# Substitutions in a helical minibinder against a DUF1788 protein

The site on this DUF1788 domain-containing protein from Bacillaceae mixes aromatic and aliphatic side chains with acidic ones, across helices and loops. A binder must cover the nonpolar patches while accommodating the neighboring carboxylates. All structures and binding outcomes here come from computation, not experiment.

Target sequence: MLSEKMHKLKSMIFNDQLAWSRQAGVPFILIAIDETEQLYLLPKLEELQRDGDIQGYSVEIVNVEMLLYELLLKDENGDLSDIYEFEQEDFPEFQTEMQNTLFKLIYQWILEKSEQLGKNGRLLFTRVGSIASHFRLIQLLSKLENKVSIPLCFFIPGTVNSNQFIMLDDIDISGSRAFYL

Starting minibinder: SEEKKKKQKEEGREAFEILRDANEELKEKMKKASGEEAEKVYDELVEALMLFFKRLDLISKKYS

Co-folded model of the target and the binder:
Amino acid sequence: MLSEKMHKLKSMIFNDQLAWSRQAGVPFILIAIDETEQLYLLPKLEELQRDGDIQGYSVEIVNVEMLLYELLLKDENGDLSDIYEFEQEDFPEFQTEMQNTLFKLIYQWILEKSEQLGKNGRLLFTRVGSIASHFRLIQLLSKLENKVSIPLCFFIPGTVNSNQFIMLDDIDISGSRAFYL
Amino acid sequence: SEEKKKKQKEEGREAFEILRDANEELKEKMKKASGEEAEKVYDELVEALMLFFKRLDLISKKYS
């Protein structure tokens, strides 16, 4: 199950040809991780990272929750007080602005990290589901299309069920242009 | 309705107050923390912000 997914993923991303990416037209992979698999995910990703290093690939494991916190903190010059002092009477507007800000921050980070790692880079994203509605994964992948040429792998809590990829909280992401595992 | 908007703003304000109070407390703990204690406080700061975003999402769905 998880071991089979990781074996398949390894065969897909630890080569220079990336045939699946050329066929799909995008370098994106979405991996469904159910509740039982989540307990073993990080050790498997660390193993994948070590295997990649041996084969000459720069594999980076990204905790999206921690990344977004750090990006927001940096964007606020090390002080989140402005968030706390926002006028609450504008709450719906604040939520929209925050969603747009977080989306922009992670989009730009991915572009910069992808360039930094170079063609041997491989990005593994975890902890995506807790904030999926805030950065809208489908929209992010669409905007990244033709901008990133290295594999981006998103480990998403959810299940694949008869032609559907369903996140926890019943969000259907099957419309994403990506390779599904 | 105006009543619905007022309730949404009230719940939003409460979410901001919770985040602000948690952040102030955790920043004070960070000043005294070192090593593993500092890492744990950092994790708590991240969790507090993620919980705040979850509250905003729930409020938005409730009043949509």
């Amino acid at each position: 199950m998880l071991s089979e997914k990781m074996h398949k993923l390894k065969s897909m991303i630890f080569n220079d040809q990336l045939a699946w990416s050329r066929q799909a037209g995008v370098p994106f992979i979405l991996i469904a991780i159910d509740e039982t698999e989540q307990l073993y995910l990080l050790p498997k990703l660390e193993e994948l990272q070590r295997d990649g290093d041996i084969q000459g690939y720069s594999v980076e494991i990204v905790n999206v929750e921690m990344l977004l916190y750090e990006l927001l903190l940096k964007d606020e010059n090390g002080d989140l007080s402005d968030i706390y002092e926002f006028e609450q009477e504008d709450f719906p507007e604040f939520q929209t602005e925050m969603q747009n800000t977080l989306f922009k921050l992670i989009y730009q980070w991915i572009l910069e990290k992808s360039e930094q790692l170079g063609k041997n880079g491989r990005l593994l994203f975890t902890r995506v589901g807790s904030i999926a509605s805030h950065f809208r994964l489908i929209q992010l992948l669409s905007k990244l299309e033709n901008k990133v040429s290295i594999p981006l792998c998103f480990f998403i809590p959810g299940t694949v069920n008869s032609n559907q990829f369903i996140m926890l909280d019943d969000i259907d992401i099957s419309g994403s242009r990506a390779f599904y595992l | 309705s105006e009543e619905k908007k007022k309730k949404q703003k009230e719940e939003g304000r409460e979410a901001f107050e919770i985040l602000r109070d948690a952040n102030e407390e955790l920043k004070e703990k960070m000043k005294k923390a070192s090593g593993e204690e500092a890492e744990k406080v950092y994790d708590e700061l991240v969790e507090a912000l993620m919980l705040f975003f979850k509250r905003l999402d729930l409020i938005s769905k409730k009043y949509s």

All substitutions, and all residues numbered up to 64, belong to the binder; higher numbers belong to the target. Each step is compared with the parent sequence, the best design up to that point.

## 1. G12A+N23R+Y42L+M50P

G12A+N23R+Y42L+M50P scores far below the starting design, and no reliable complex emerges. The substitutions remove Asn23, which hydrogen-bonds to target Tyr84, and Tyr42, which hydrogen-bonds to Glu70. Proline may also disrupt helix 2, but the causes cannot be separated.

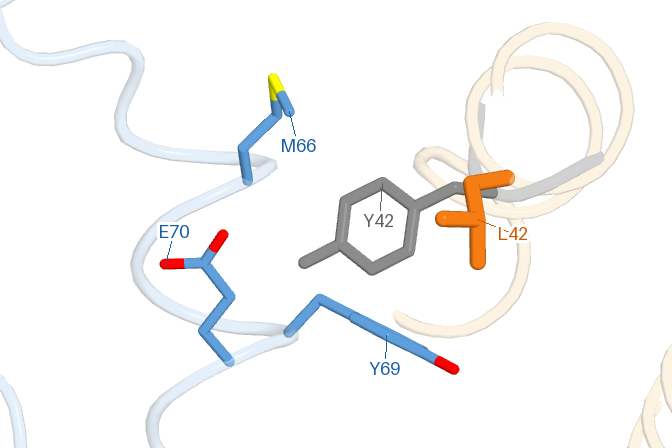
Y42L overlaid on the parent pose near Met66, Tyr69 and Glu70, with the old side chain gray, the new one orange and target residues blue. The close-ups each come from a single predicted structure, whose polar contacts are dashed; the description keeps to bonds found in a majority of the models.

## 2. N23K+L45H

With N23K+L45H, predicted binding is far weaker and the binder's placement is uncertain. In the parent, Leu45 rests against target Tyr69. Polar histidine may suit that spot poorly, or lysine may fail to replace Asn23 at Tyr84.

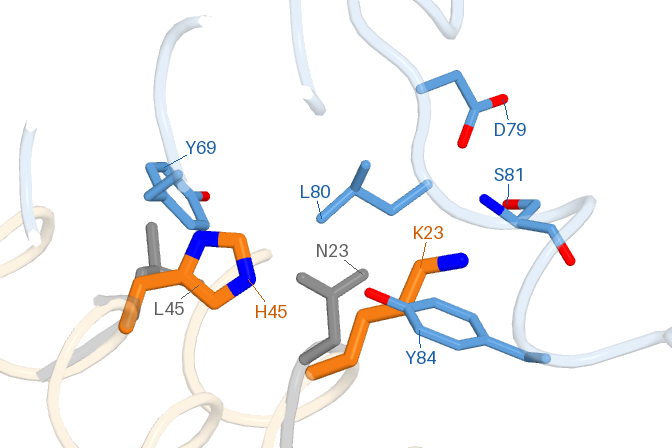
N23K+L45H overlaid on the parent pose near target Tyr69, Leu80 and Tyr84.

## 3. F16Y+F53W

F16Y+F53W ranks far lower, again without a dependable pose. Both phenylalanines occupy largely nonpolar sites: Phe16 at target Ile83 and Phe94, and Phe53 at Met98, Leu102 and His134. An added hydroxyl or a larger ring may not fit.

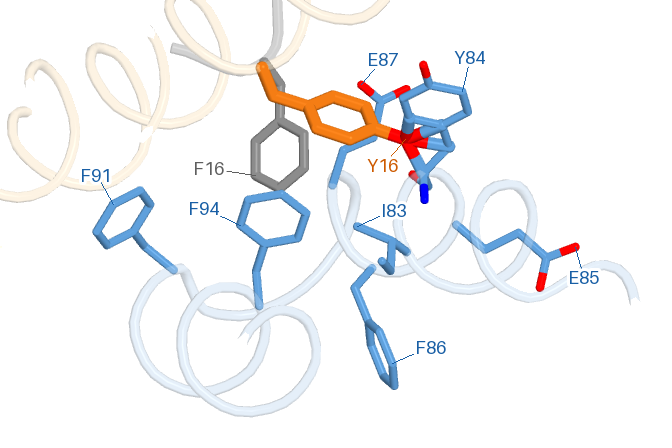
F16Y near target Ile83, Tyr84, Phe86 and Phe94.

## 4. L45F+L49E+M50Q+S60R

Computed binding goes down sharply with L45F+L49E+M50Q+S60R, leaving no trustworthy interface to inspect. Leu49 normally contacts target Tyr69 and Leu72, so burying a carboxylate there is one plausible cost among these changes.

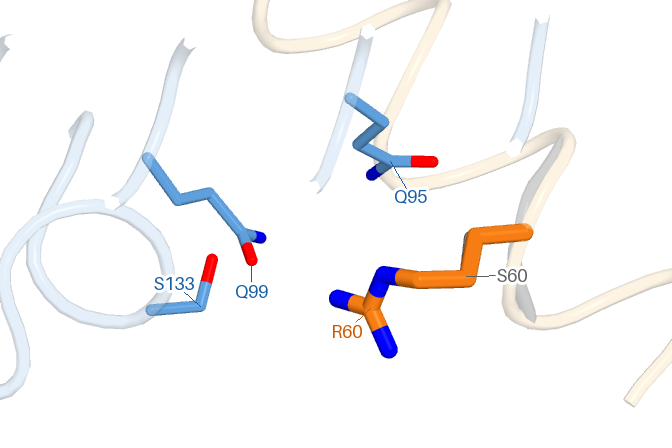
S60R overlaid on the parent pose near target Gln95, Gln99 and Ser133.

## 5. Q8E+N23H

Q8E+N23H scores above the starting design and becomes the parent sequence. Glu8 keeps the contact with target Phe91, His23 preserves the hydrogen bond to Tyr84, and Leu56 gains side-chain contact with Gln95. These modest differences do not clearly explain the gain.

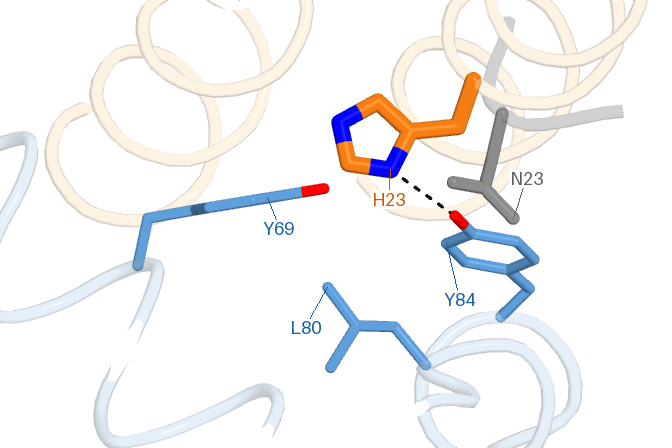
N23H beside target Tyr69, Leu80 and Tyr84.

## 6. K9E+Y42N

K9E+Y42N ranks lower, and the binder repositions. Asn42 only grazes target Leu73, whereas Tyr42 covers Tyr69 and hydrogen-bonds to Glu70. Glu9 loses the lysine's contact with Glu89, perhaps through repulsion. A new salt bridge from Arg20 to target Glu87 apparently does not compensate.

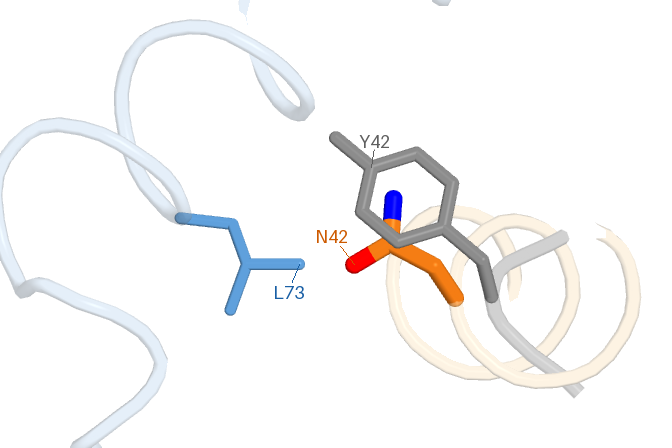
Y42N near target Leu73, with the parent binder overlaid on the new pose.

## 7. E8R+V46I

Predicted binding is weaker for E8R+V46I, which also settles differently. Arg8 adds contact with target Pro92, but Ile46 trades Glu65 and Tyr69 for Glu70, and Tyr42 loses Tyr69 and Glu70. The extra methylene may crowd this part of helix 2.

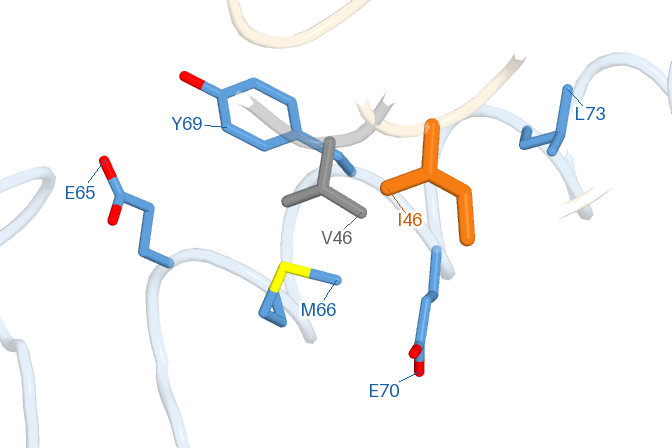
V46I among target Glu65, Met66, Tyr69 and Glu70.

## 8. K27Y+F53S

K27Y+F53S scores far below the parent sequence and cannot be placed with confidence. Lys27 is peripheral, while Phe53 sits against target Met98, Leu102 and His134. Serine probably leaves that patch uncovered, although its effect is not isolated.

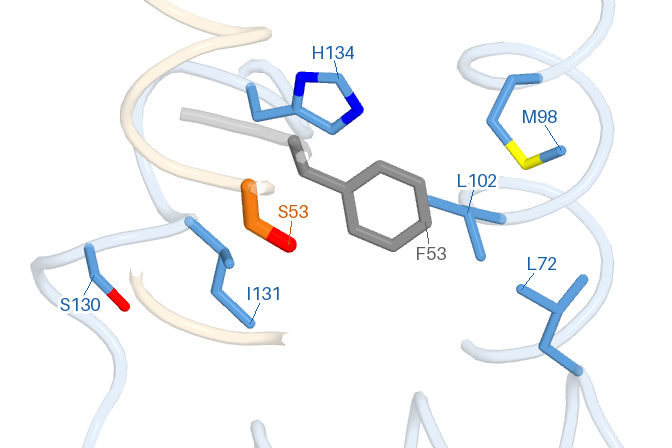
F53S overlaid on the parent pose near target Met98, Leu102 and His134.

## 9. R13K+L19F

Computed binding goes up with R13K+L19F, and both substitutions carry forward. Lys13 and Phe19 retain their predecessors' partners, target Gln88 and Tyr84. His23 moves its hydrogen bond from Tyr84 to Tyr69 and meets Leu80, while Glu24 takes over at Tyr84. This rearranged network may account for the improvement.

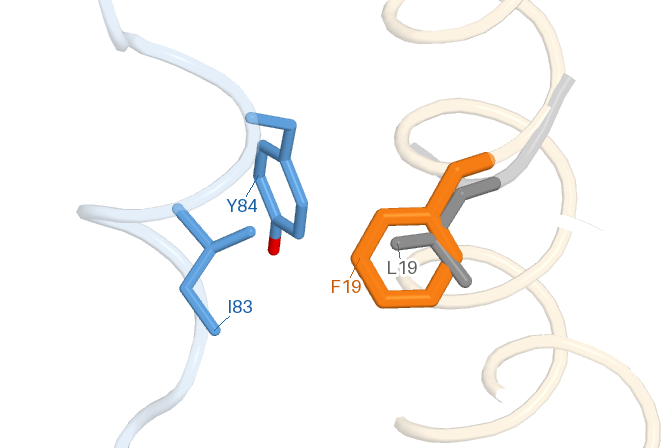
L19F beside target Ile83 and Tyr84.

## 10. K6R+E24K

K6R+E24K ranks below the new parent. Position 6 stays clear of the target with either residue. Lys24 gives up the glutamate's hydrogen bond to Tyr84, a likely cost, and Phe16 and Phe19 lose Phe94 and Tyr84, respectively.

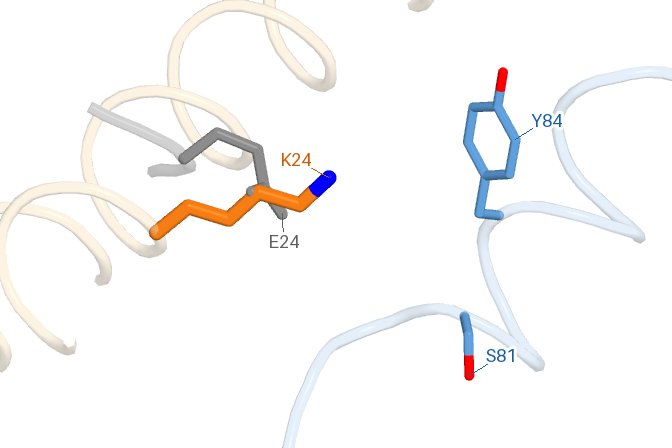
E24K near target Ser81 and Tyr84.

## 11. I18K+D21E+E47D+F53L

Predicted binding is stronger with I18K+D21E+E47D+F53L, which becomes the parent sequence. Leu53 covers the same target residues as phenylalanine and adds a backbone hydrogen bond with His134. Elsewhere, Lys9 bonds to the Phe86 backbone and Glu8 reaches Pro92. Lys18 and Glu21 make no lasting target contact, and Asp47 sits near the similarly charged Glu65. No single substitution can be credited.

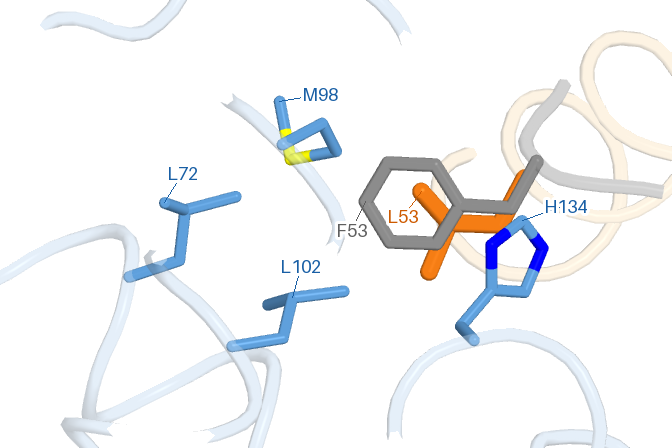
F53L among target Leu72, Met98, Leu102 and His134.

## 12. G12Y+E24L

G12Y+E24L scores far below its parent. Tyr12 engages target Phe91 and Pro92, but Glu8 loses both, and Lys9 loses its bond to Phe86, suggesting that the large ring displaces existing contacts. Leu24 touches Tyr84 and removes a negative charge near Asp79, without rescuing the design.

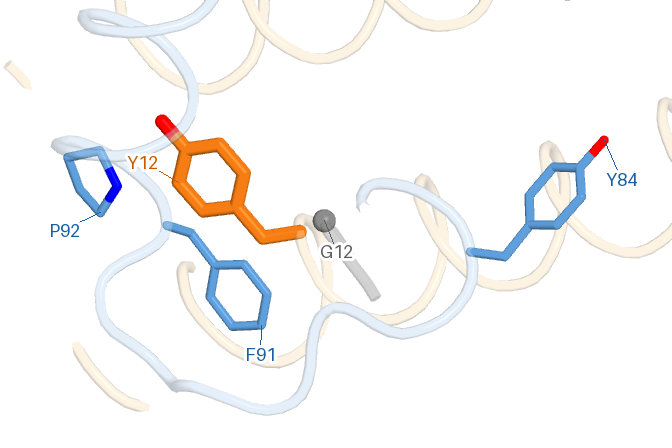
G12Y near target Tyr84, Phe91 and Pro92.

## 13. E8Q+K13R+H23Q+L53F

E8Q+K13R+H23Q+L53F ranks far lower. Gln23 lacks the histidine's hydrogen bond to target Tyr69 and only brushes Leu80, while the returns to starting residues at positions 8 and 13 give up Pro92 and Phe86. Phe53 matches the contacts of Leu53, so the visible losses lie in helix 1.

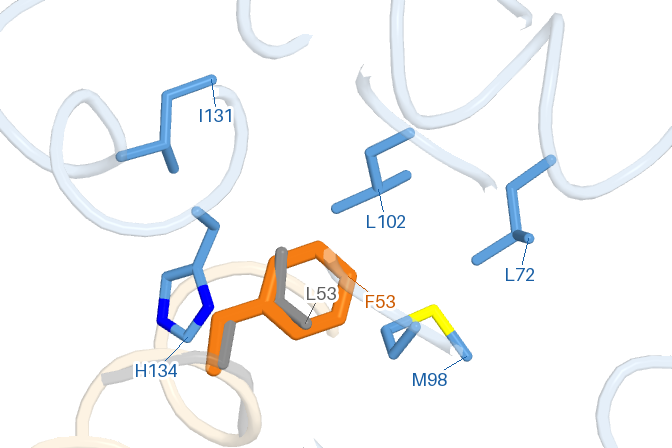
L53F among target Leu72, Met98, Leu102 and His134.

## 14. L49H+K54R

Computed binding goes down steeply with L49H+K54R. His49 still touches target Tyr69 and Leu72, position 54 remains marginal, and Lys9 loses its bond to Phe86. The contacts explain little of so large a drop, although burying a polar imidazole could be costly.

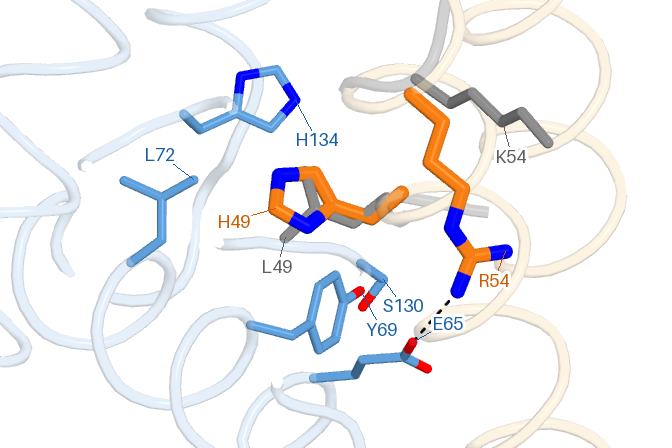
L49H+K54R near target Glu65, Tyr69, Leu72 and His134.

## 15. E17Y+L49M+L53Y+K61R

For E17Y+L49M+L53Y+K61R, predicted binding is much weaker. Tyr53 keeps target Met98 and Leu102 but loses His134, including the backbone hydrogen bond, and Arg61 drops the lysine's salt bridge to Asp170. These losses plausibly outweigh Met49's added contact with Leu80. Position 17 stays peripheral.

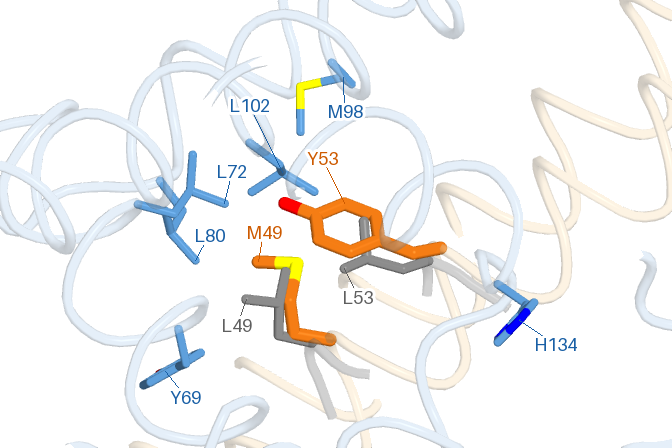
L49M+L53Y among target Tyr69, Leu72, Leu80, Met98, Leu102 and His134.

## 16. E8A+L56V

E8A+L56V scores below the parent sequence. Ala8 no longer reaches target Pro92, and Arg20 loses its hydrogen bond to the Ser81 backbone. Val56 keeps Phe91 and Phe94 and adds Gln95, though a shorter, β-branched side chain may fit less well in the helix.

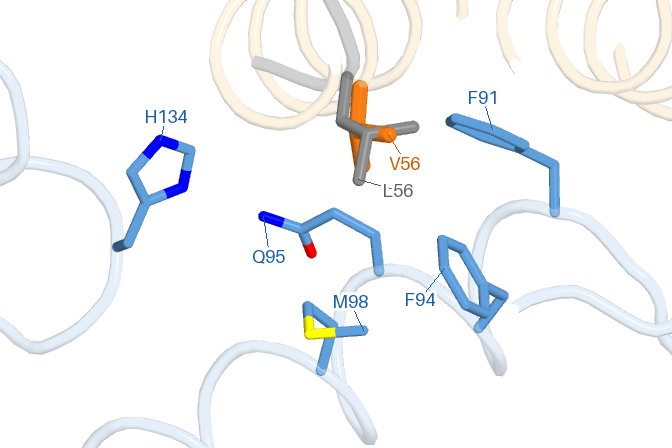
L56V beside target Phe91, Phe94 and Gln95.

## What the predictions favor

The best design comes from step 11. It carries Q8E+R13K+I18K+L19F+D21E+N23H+E47D+F53L, ranks far higher than the start and has a confidently modelled interface.

Final minibinder: SEEKKKKEKEEGKEAFEKFREAHEELKEKMKKASGEEAEKVYDELVDALMLFLKRLDLISKKYS

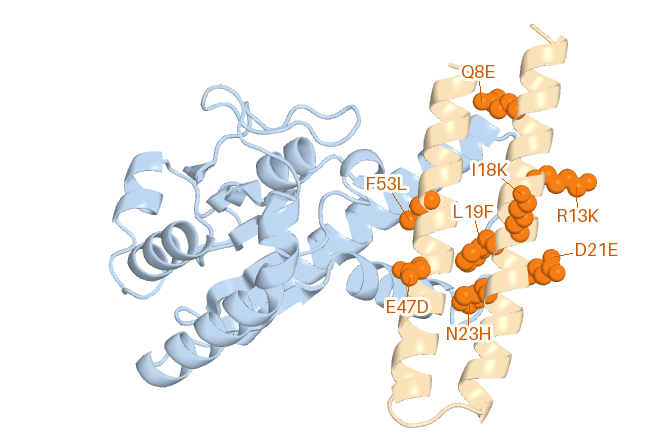
The final complex, with the target pale blue, the binder pale orange and the changed side chains as orange spheres.

Because substitutions always arrive in groups, preferences at single positions are inferences. On helix 2, the predictions favor a largely nonpolar face. Tyr42, Leu45, Val46 and Leu49 surround target Tyr69, with the Tyr42 hydroxyl bonding to Glu70. Leucine, or the original phenylalanine, suits position 53 against Met98, Leu102 and His134. Phe52, Leu56 and Ile59 cover Phe91 and Phe94, and Lys61 pairs with Asp170.

On helix 1, they favor aromatic Phe16 and Phe19 against the target loop from Leu80 to Phe86, with Lys9 and Arg20 donating hydrogen bonds to its backbone. His23 links Tyr69 and Leu80, and Glu8 is long enough to reach Pro92.

The changes to avoid, each seen only in lower-ranked designs, are polar residues at 45 or 49, proline within helix 2, loss of Tyr42, a bulky ring at 12, and serine, tyrosine or tryptophan at 53.